Learning What a Nanobody Needs on the Surface of Cas2

The target is Cas2, a CRISPR-associated endoribonuclease from bacteria; the sequence shown may be one domain of it.

Target sequence: MHVVIAFDVSDNRARYRVVRVLKGYARRVQKSVFEAVDLDRASYLRMRSLVEVHIDPSTDSVRYYRLCGSCVERVEHYGVGPGVLDGPEICEVV

The target's site lies mostly on helices, with Arg41, Ala42, Tyr44, Leu45, Arg46, Arg48, Ser49, Leu50, Glu52 and Val53, and takes in Arg66 from a strand. It is therefore rich in positive charge, with some greasy residues in between and one acid.

The binder is a nanobody, a single antibody domain with three variable loops: CDR1, CDR2 and CDR3. Its residues are numbered straight along the chain, not by an antibody scheme.

Starting binder sequence: QVQLVESGGGLVQVGGSLRLSCVVSGSGVRLNFVGWYRQAPGKRREMVADIYSGGSLEYAGSVKGRFTISRDNAKKTSYLQMNNVKPEDTGVYYCRLIYKDDYWGQGTQVTVSS

The two are predicted to dock like this:
Amino acid sequence: MHVVIAFDVSDNRARYRVVRVLKGYARRVQKSVFEAVDLDRASYLRMRSLVEVHIDPSTDSVRYYRLCGSCVERVEHYGVGPGVLDGPEICEVV
Amino acid sequence: QVQLVESGGGLVQVGGSLRLSCVVSGSGVRLNFVGWYRQAPGKRREMVADIYSGGSLEYAGSVKGRFTISRDNAKKTSYLQMNNVKPEDTGVYYCRLIYKDDYWGQGTQVTVSS
Repeated sequence: MHVVIAFDVSDNRARYRVVRVLKGYARRVQKSVFEAVDLDRASYLRMRSLVEVHIDPSTDSVRYYRLCGSCVERVEHYGVGPGVLDGPEICEVV
Repeated sequence: QVQLVESGGGLVQVGGSLRLSCVVSGSGVRLNFVGWYRQAPGKRREMVADIYSGGSLEYAGSVKGRFTISRDNAKKTSYLQMNNVKPEDTGVYYCRLIYKDDYWGQGTQVTVSS
């Protein structure tokens, strides 16, 4: 599945921990936005549980947008940085 | 150590009702994702019903409108209310928890008889 994860976490420590978790499953495309490609359902649910232990539901929020294949093709971005759902970033090791 | 224990299985007549329970034990565990799955003889284990961490529900088409999944976070318990049961509902019913890892119960047998 393809998932966009957007979060609003007020505490700096909690936010850092959420970012650490999400980096294991997804690519950071904006300060508070991550995109995951080809994520299986079990990994998606584990990711959610690991993120949500750091979320205070009275002050913070996380949104998960599960995209179908045709919806992925309609993702547009403008500005700096690559769109993860546009395809993999080429990394050259020299 | 996380453990899931199902109960409430047994023999039920066609058109009858049965309520399954799954008690979750373990320090610090939360019911982020809970589900009920079933396996009929000679078939794969299939999803019956799921509850997501935000409270949204998902049902297999074959049980929609007849079965209801619920949870009680204070009791760390998930329930499957089975109404208007059919012979096709016969099988072993397993509860599932995903909280940092994927956990399954031992299963409880449900047998629908005429």

Structures and changes in binding alike are computed here, not measured. Each variant is compared with the reference, meaning the best design so far. The starting design is the first reference, and modelling gives it no dependable pose, so its contacts are unknown.

What does tyrosine in place of Asp50, in the binder's CDR2, do to the starting design?

Result: Tyrosine in place of Asp50 is predicted to impair binding, and the starting design stays the reference. Neither version has a reliable modelled pose, so contacts cannot explain the loss. The change does remove a negative charge, which may be costly against a target rich in arginine.

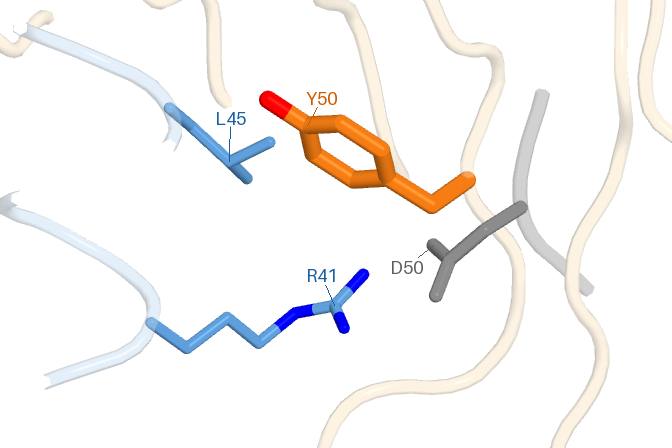
Close-up of tyrosine in place of Asp50, with the old side chain gray, the new one orange, and the target's Arg41 and Leu45 blue. The close-ups each come from a single predicted structure, whose polar contacts are dashed; the text counts only contacts that most of the models share.

What if two CDR3 residues change together, glycine in place of Tyr99 and serine in place of Asp101?

Result: Glycine in place of Tyr99 with serine in place of Asp101 is predicted to destabilize the complex, so the reference is unchanged. Again there is no trustworthy pose before or after. An aromatic side chain and a negative charge both disappear; either loss could matter, and this variant cannot separate them.

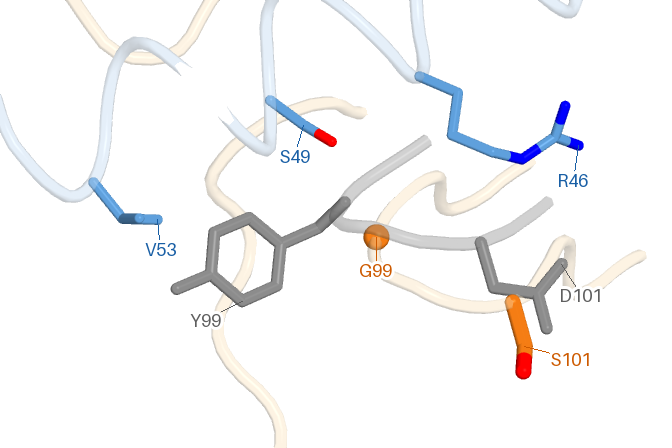
Close-up of glycine in place of Tyr99 and serine in place of Asp101, with the target's Arg46, Ser49 and Val53.

How does the starting design respond to tryptophan in place of Lys100, also in CDR3?

Result: With tryptophan in place of Lys100, the modelled interface deteriorates, and the starting design remains the reference. No contacts can be read with confidence for either residue. Removing a positive charge might be expected to help against so many arginines, so charge alone does not account for the outcome.

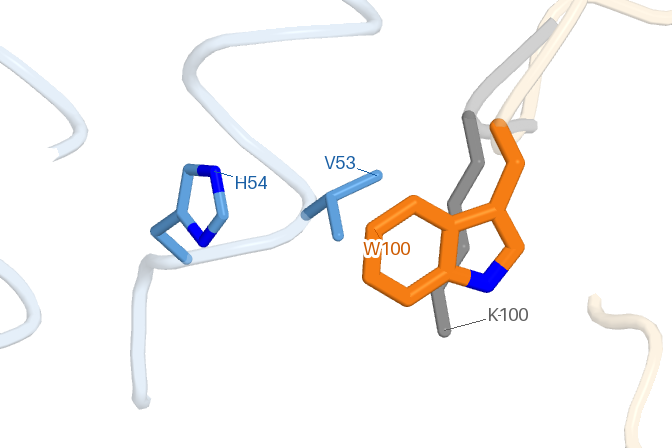
Close-up of tryptophan in place of Lys100, the old binder laid onto the new pose, with the target's Val53 and His54.

What is the effect of methionine in place of Val34, in CDR1?

Result: Methionine in place of Val34 is predicted to improve binding by a large margin, and this variant becomes the reference. Yet Met34 makes no lasting contact with the target. Its effect is probably indirect, perhaps through nonpolar packing inside the binder, but the contacts do not show how.

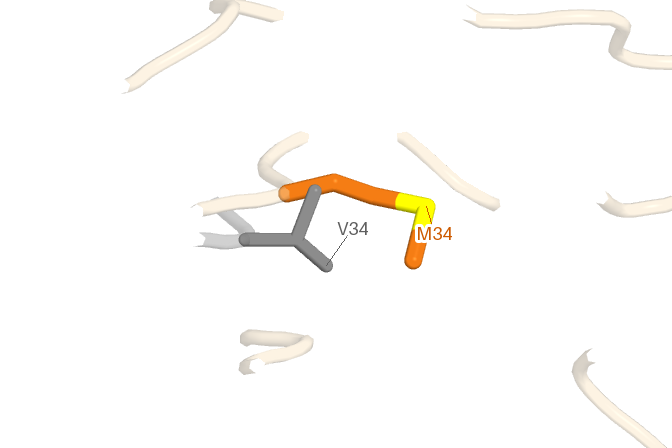
Close-up of methionine in place of Val34, where no target residue is close enough to be drawn.

Now that the reference carries Met34, what does valine in place of Ile98, in CDR3, do?

Result: Valine in place of Ile98 is predicted to impair binding, so the Met34 design stays the reference. Ile98 rests against the target's Leu45, and so does Val98. The binder's Tyr52 even gains hydrogen bonds to the target's Arg41 and Arg66, and its Lys100 gains packing on Leu50. Valine's slightly smaller greasy surface may contribute to the loss, but the contacts do not really explain it.

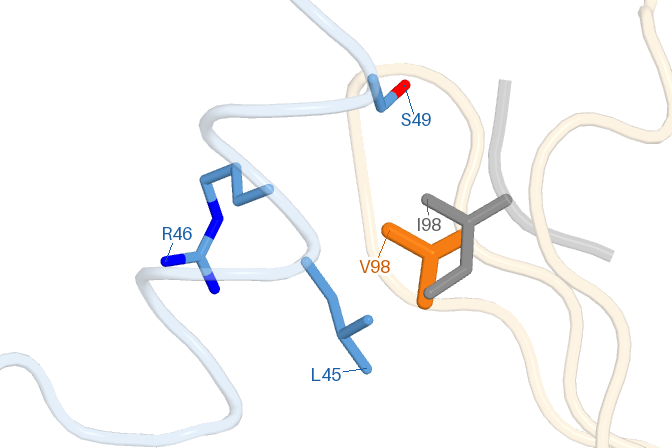
Close-up of valine in place of Ile98, with the target's Leu45, Arg46 and Ser49.

And threonine in place of Ile98, at the same position?

Result: Threonine in place of Ile98 is predicted to stabilize the complex, and the design with Met34 and Thr98 becomes the reference. Ile98 touches the target's Leu45; Thr98 keeps that contact and adds Arg46. Elsewhere the binder's Arg30 gains packing on Val53, and its Phe33 gains Arg48 and Ser49 but loses Leu45. Two hydrogen bonds also go: from the Arg30 side chain to the backbone of the target's Ile55, and from Asn32 to Glu52. Threonine is about as large as valine but partly polar, which may suit a spot shared by a leucine and an arginine.

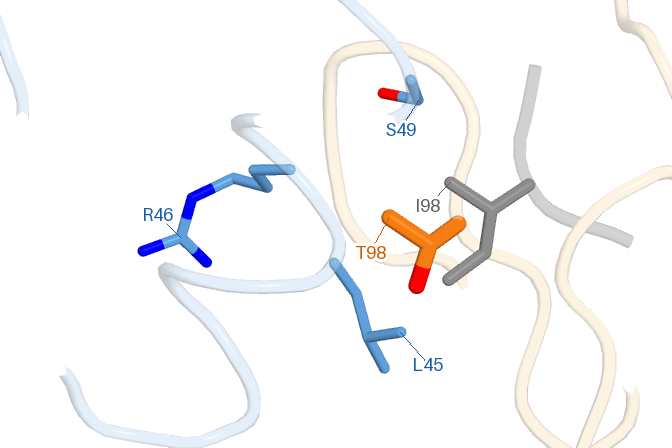
Close-up of threonine in place of Ile98, with the target's Leu45, Arg46 and Ser49.

What follows from valine in place of Met34, which restores the starting residue, together with lysine in place of Arg96 in CDR3?

Result: With valine in place of Met34 and lysine in place of Arg96, the modelled interface improves, and the design with Val34, Lys96 and Thr98 becomes the reference. Neither residue at 34 has a steady contact with the target. Arg96 packs against the target's Leu45, whereas Lys96 only grazes Ala42 and Leu45. Around them, the binder's Phe33 regains Leu45 and its Asp102 packs on Arg46, while Arg30 lets go of Val53. The regained packing may outweigh the losses, but the two changes cannot be credited separately.

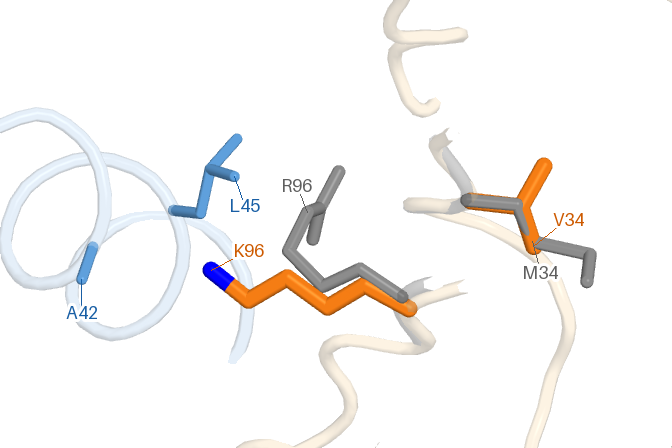
Close-up of lysine in place of Arg96 and valine in place of Met34, with the target's Ala42 and Leu45.

How does this reference take glutamine in place of Tyr52, in CDR2, along with histidine in place of Asp102, in CDR3?

Result: Glutamine in place of Tyr52 with histidine in place of Asp102 is predicted to destabilize the complex severely, and the reference holds. Tyr52 hydrogen-bonds to the target's Arg41 and Arg66 and packs on Leu45 and Arg48; Asp102 packs on Arg46 and forms a salt bridge with it. The variant has no reliable pose. It gives up an aromatic ring and an acid that pairs with arginine, and the share of each in the loss is unknown.

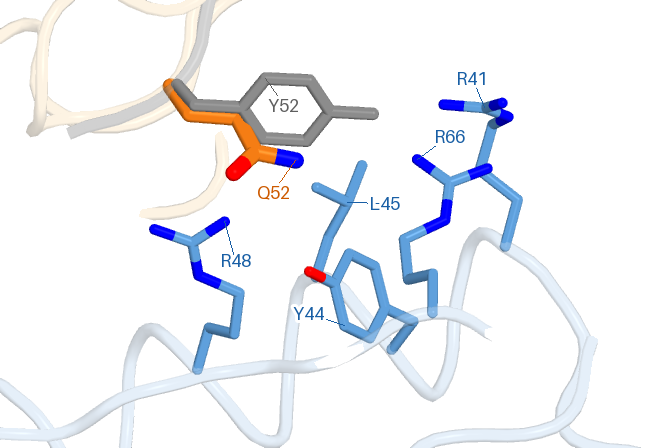
Close-up of glutamine in place of Tyr52, the variant laid onto the earlier design's pose, with the target's Arg41, Tyr44, Leu45, Arg48 and Arg66.

What do serine in place of Phe33, in CDR1, and alanine in place of Ser53, in CDR2, do together?

Result: Serine in place of Phe33 plus alanine in place of Ser53 is predicted to impair binding greatly, so the reference stays. Phe33 packs across the target's Leu45, Arg48, Ser49 and Glu52, and Ser53 hydrogen-bonds to Arg48 and Glu52. No dependable pose remains. Serine lacks the bulk to replace phenylalanine, and alanine's side chain cannot hydrogen-bond, so either change could hurt.

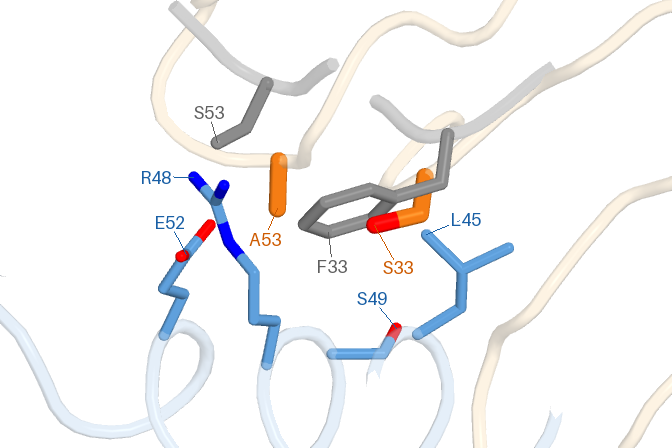
Close-up of serine in place of Phe33 and alanine in place of Ser53, with the target's Leu45, Arg48, Ser49 and Glu52.

Does the picture differ with leucine in place of Phe33 and aspartate in place of Ser53?

Result: With leucine in place of Phe33 and aspartate in place of Ser53, the modelled interface deteriorates badly, and the reference is kept. The same two sets of contacts are at stake, and again no pose can be trusted. Leucine stays greasy but is not aromatic, while aspartate brings a negative charge that may clash with the target's Glu52. This pair alone cannot say which matters more.

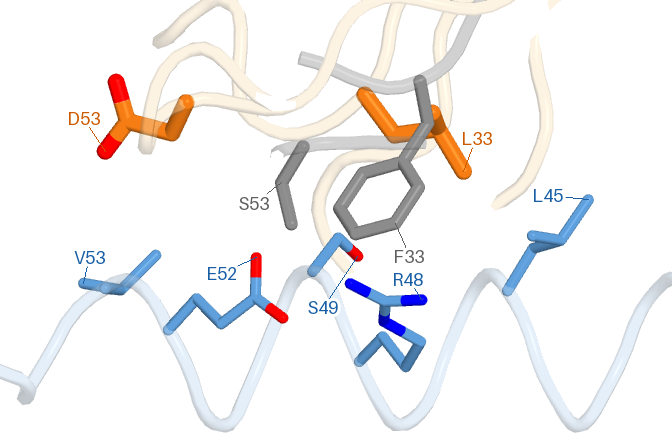
Close-up of leucine in place of Phe33 and aspartate in place of Ser53, with the target's Leu45, Arg48, Ser49, Glu52 and Val53.

What does leucine in place of Tyr52 do on its own?

Result: Leucine in place of Tyr52 leaves predicted binding about the same, so the reference is not replaced. Tyr52's hydrogen bonds to the target's Arg41 and Arg66 vanish, and Leu52 makes only light contact with Arg41, Leu45 and Arg48. The binder's Tyr37 also loses its packing on Arg41. Leucine's greasy character may compensate in part, though the contacts alone would suggest a loss.

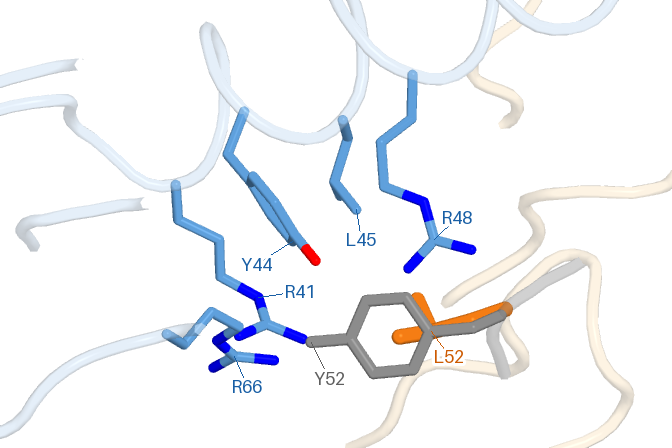
Close-up of leucine in place of Tyr52, with the target's Arg41, Tyr44, Leu45, Arg48 and Arg66.

And leucine in place of Phe33, this time with Ser53 left alone?

Result: Leucine in place of Phe33 is, by itself, predicted to destabilize the complex strongly, and the reference stands. Phe33's packing on the target's Leu45, Arg48, Ser49 and Glu52 gives way to a model with no reliable pose. Since leucine is also greasy, the missing aromatic ring is the likely cost. The earlier pair with Asp53 could therefore have failed through this change alone.

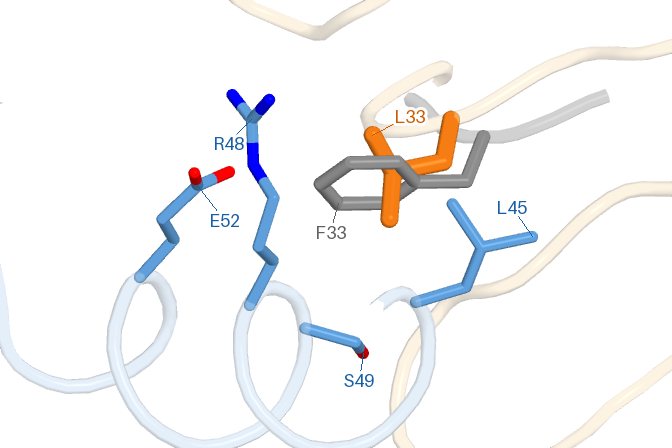
Close-up of leucine in place of Phe33, with the target's Leu45, Arg48, Ser49 and Glu52.

What happens with glycine in place of Glu58, in CDR2, and serine in place of Thr98, in CDR3?

Result: Glycine in place of Glu58 with serine in place of Thr98 is predicted to impair binding by a wide margin, leaving the reference as it was. Glu58 forms salt bridges with the target's Arg41 and Arg66, and Thr98 packs on Leu45 and Arg46. The variant's pose is not dependable. Losing an acid that faces two arginines looks the more serious change, but the pair does not prove it.

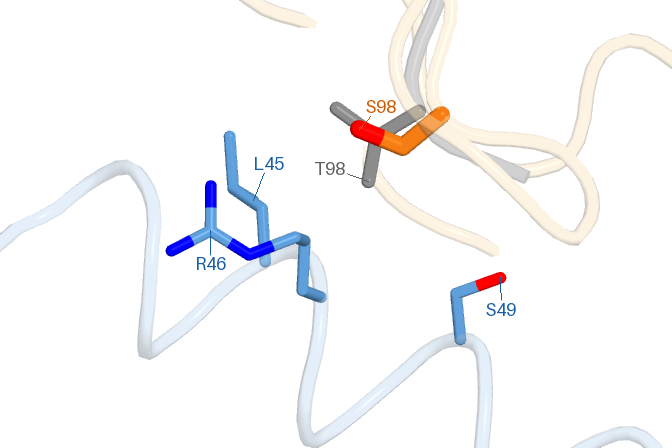
Close-up of serine in place of Thr98, the variant laid onto the earlier design's pose, with the target's Leu45, Arg46 and Ser49.

How do valine in place of Phe33 and proline in place of Tyr99 fare together?

Result: With valine in place of Phe33 and proline in place of Tyr99, the modelled interface deteriorates sharply, and the reference remains. Phe33 covers the target's Leu45, Arg48, Ser49 and Glu52, while Tyr99 packs on Val53. Both aromatic rings are lost, along with any trustworthy pose, which probably matters more than the greasy character that valine keeps.

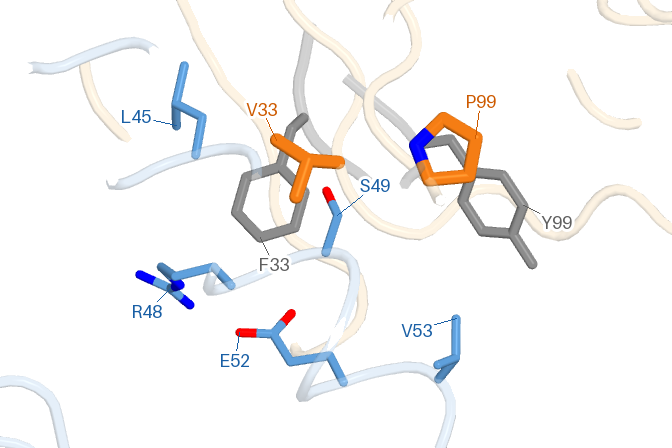
Close-up of valine in place of Phe33 and proline in place of Tyr99, with the target's Leu45, Arg48, Ser49, Glu52 and Val53.

Can CDR2 accept two large residues, tryptophan in place of Asp50 and tryptophan in place of Ser53?

Result: Tryptophan in place of both Asp50 and Ser53 is predicted to destabilize the complex heavily, so the reference does not change. Asp50 forms a salt bridge with the target's Arg41, and Ser53 hydrogen-bonds to Arg48 and Glu52. No confident arrangement replaces them. A lost charge and added bulk are both plausible causes, and they cannot be told apart here.

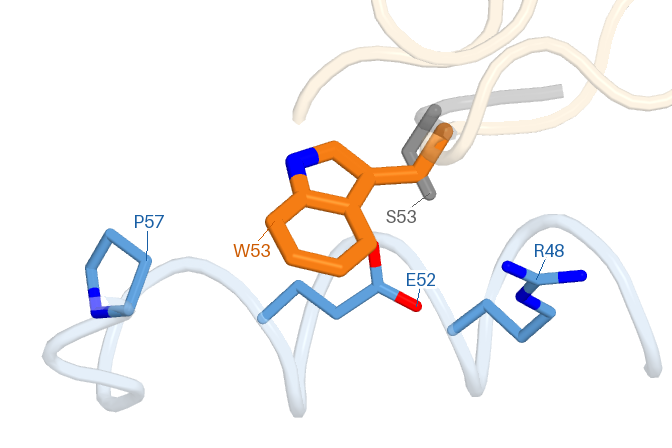
Close-up of tryptophan in place of Ser53, with the target's Arg48, Glu52 and Pro57.

What does glycine in place of Tyr99 do when it is the only change?

Result: Glycine in place of Tyr99 is predicted to impair binding greatly, and the reference stays. Tyr99's packing on the target's Val53 is gone, though Gly99 makes a backbone hydrogen bond to Ser49. The binder's Tyr52 gains packing on Tyr44, but Tyr37 loses Arg41, and Lys100 loses both its backbone hydrogen bond to Ser49 and its packing on Val53. The missing aromatic side chain is the probable root of the loss.

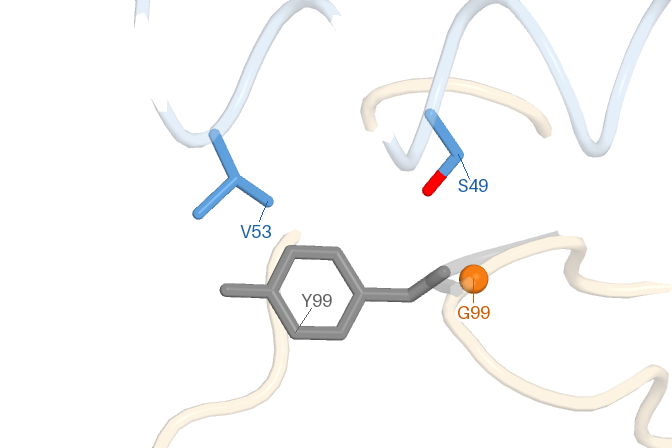
Close-up of glycine in place of Tyr99, with the target's Ser49 and Val53.

With so many arginines nearby, what does glutamate in place of Tyr52 do?

Result: With glutamate in place of Tyr52, the modelled interface deteriorates by a large margin, and the reference is retained. The binder's new glutamate does form salt bridges with the target's Arg41, Arg48 and Arg66, and Glu58 gains packing on Arg41. But the packing on Leu45 goes, Tyr37 and Met47 no longer pack on Arg41, and Tyr99 leaves Val53. Added charge apparently does not repay the lost nonpolar contact, which fits with greasy leucine being tolerated here.

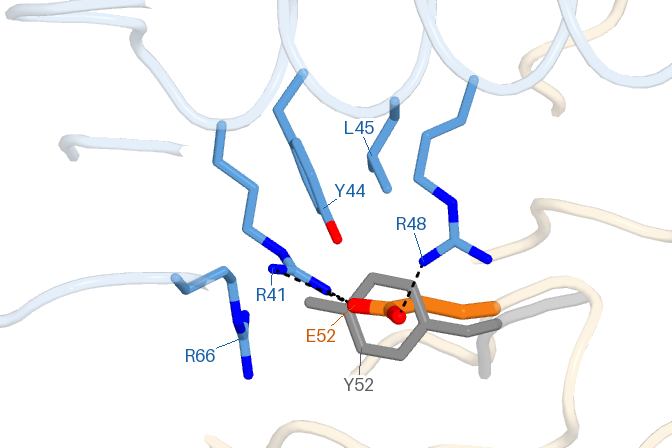
Close-up of glutamate in place of Tyr52, with the target's Arg41, Tyr44, Leu45, Arg48 and Arg66.

What does arginine in place of Tyr99 bring?

Result: Arginine in place of Tyr99 is predicted to impair binding, though less drastically than glycine, and the reference stays. Packing on the target's Val53 is lost again, while Arg99 makes a backbone hydrogen bond to Ser49. Tyr52 gains Tyr44; Lys100 exchanges its backbone hydrogen bond to Ser49 for one to Arg46 and loses Val53; Asp102 no longer packs on Arg46. As with glycine, the absent aromatic ring is a likely cause.

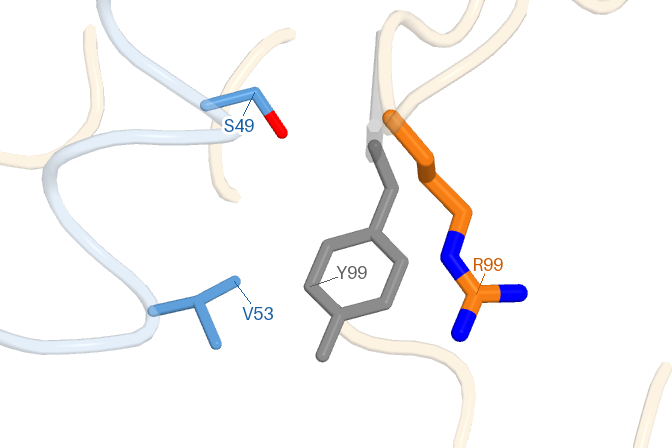
Close-up of arginine in place of Tyr99, with the target's Ser49 and Val53.

Finally, what does methionine in place of Lys96, in CDR3, do?

Result: Methionine in place of Lys96 is predicted to destabilize the complex severely, and the reference is kept. Lys96 only brushes the target's Ala42 and Leu45, and the variant has no dependable pose. The lost positive charge may matter, but such slight contacts do not explain so large an effect.

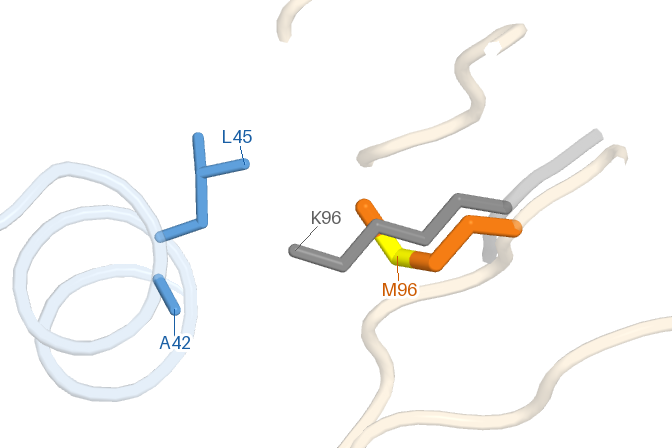
Close-up of methionine in place of Lys96, with the target's Ala42 and Leu45.

The best design overall is thus the reference with Lys96 and Thr98, its Val34 being the starting residue. It is predicted to bind far better than the starting design, though whether it really binds is unknown.

Final binder sequence: QVQLVESGGGLVQVGGSLRLSCVVSGSGVRLNFVGWYRQAPGKRREMVADIYSGGSLEYAGSVKGRFTISRDNAKKTSYLQMNNVKPEDTGVYYCKLTYKDDYWGQGTQVTVSS

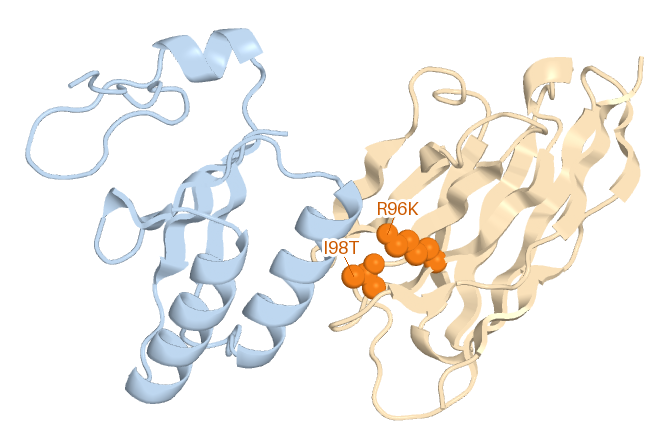
The whole final complex, with the target pale blue, the binder pale orange, and the side chains that differ from the start shown as orange spheres.

What does this target want from a binder? The predictions favor aromatic residues at two positions. Phe33 spreads over the target's Leu45, Arg48, Ser49 and Glu52, and even leucine alone is a poor substitute. Tyr99 packs on Val53, and neither glycine nor arginine replaces it well. Position 52 prefers tyrosine or, about equally, leucine; glutamate is to be avoided despite its salt bridges.

Acids suit the arginines: Asp50 pairs with Arg41, Glu58 with Arg41 and Arg66, and Asp102 with Arg46. Replacing them goes with predicted losses, but only tyrosine at 50 was tested alone, and that was in the starting design. Small, polar Ser53 reaches Arg48 and Glu52; alanine, aspartate and tryptophan there all coincide with large losses, always beside another change.

Position 98 favors threonine over isoleucine and valine, and position 96 favors lysine over methionine, for reasons the contacts leave open. Lys100 offers a backbone hydrogen bond to Ser49 and packing on Leu50 and Val53, and tryptophan is disfavored there, at least in the starting design. Position 34 touches nothing on the target, and its best residue may depend on the rest of the binder.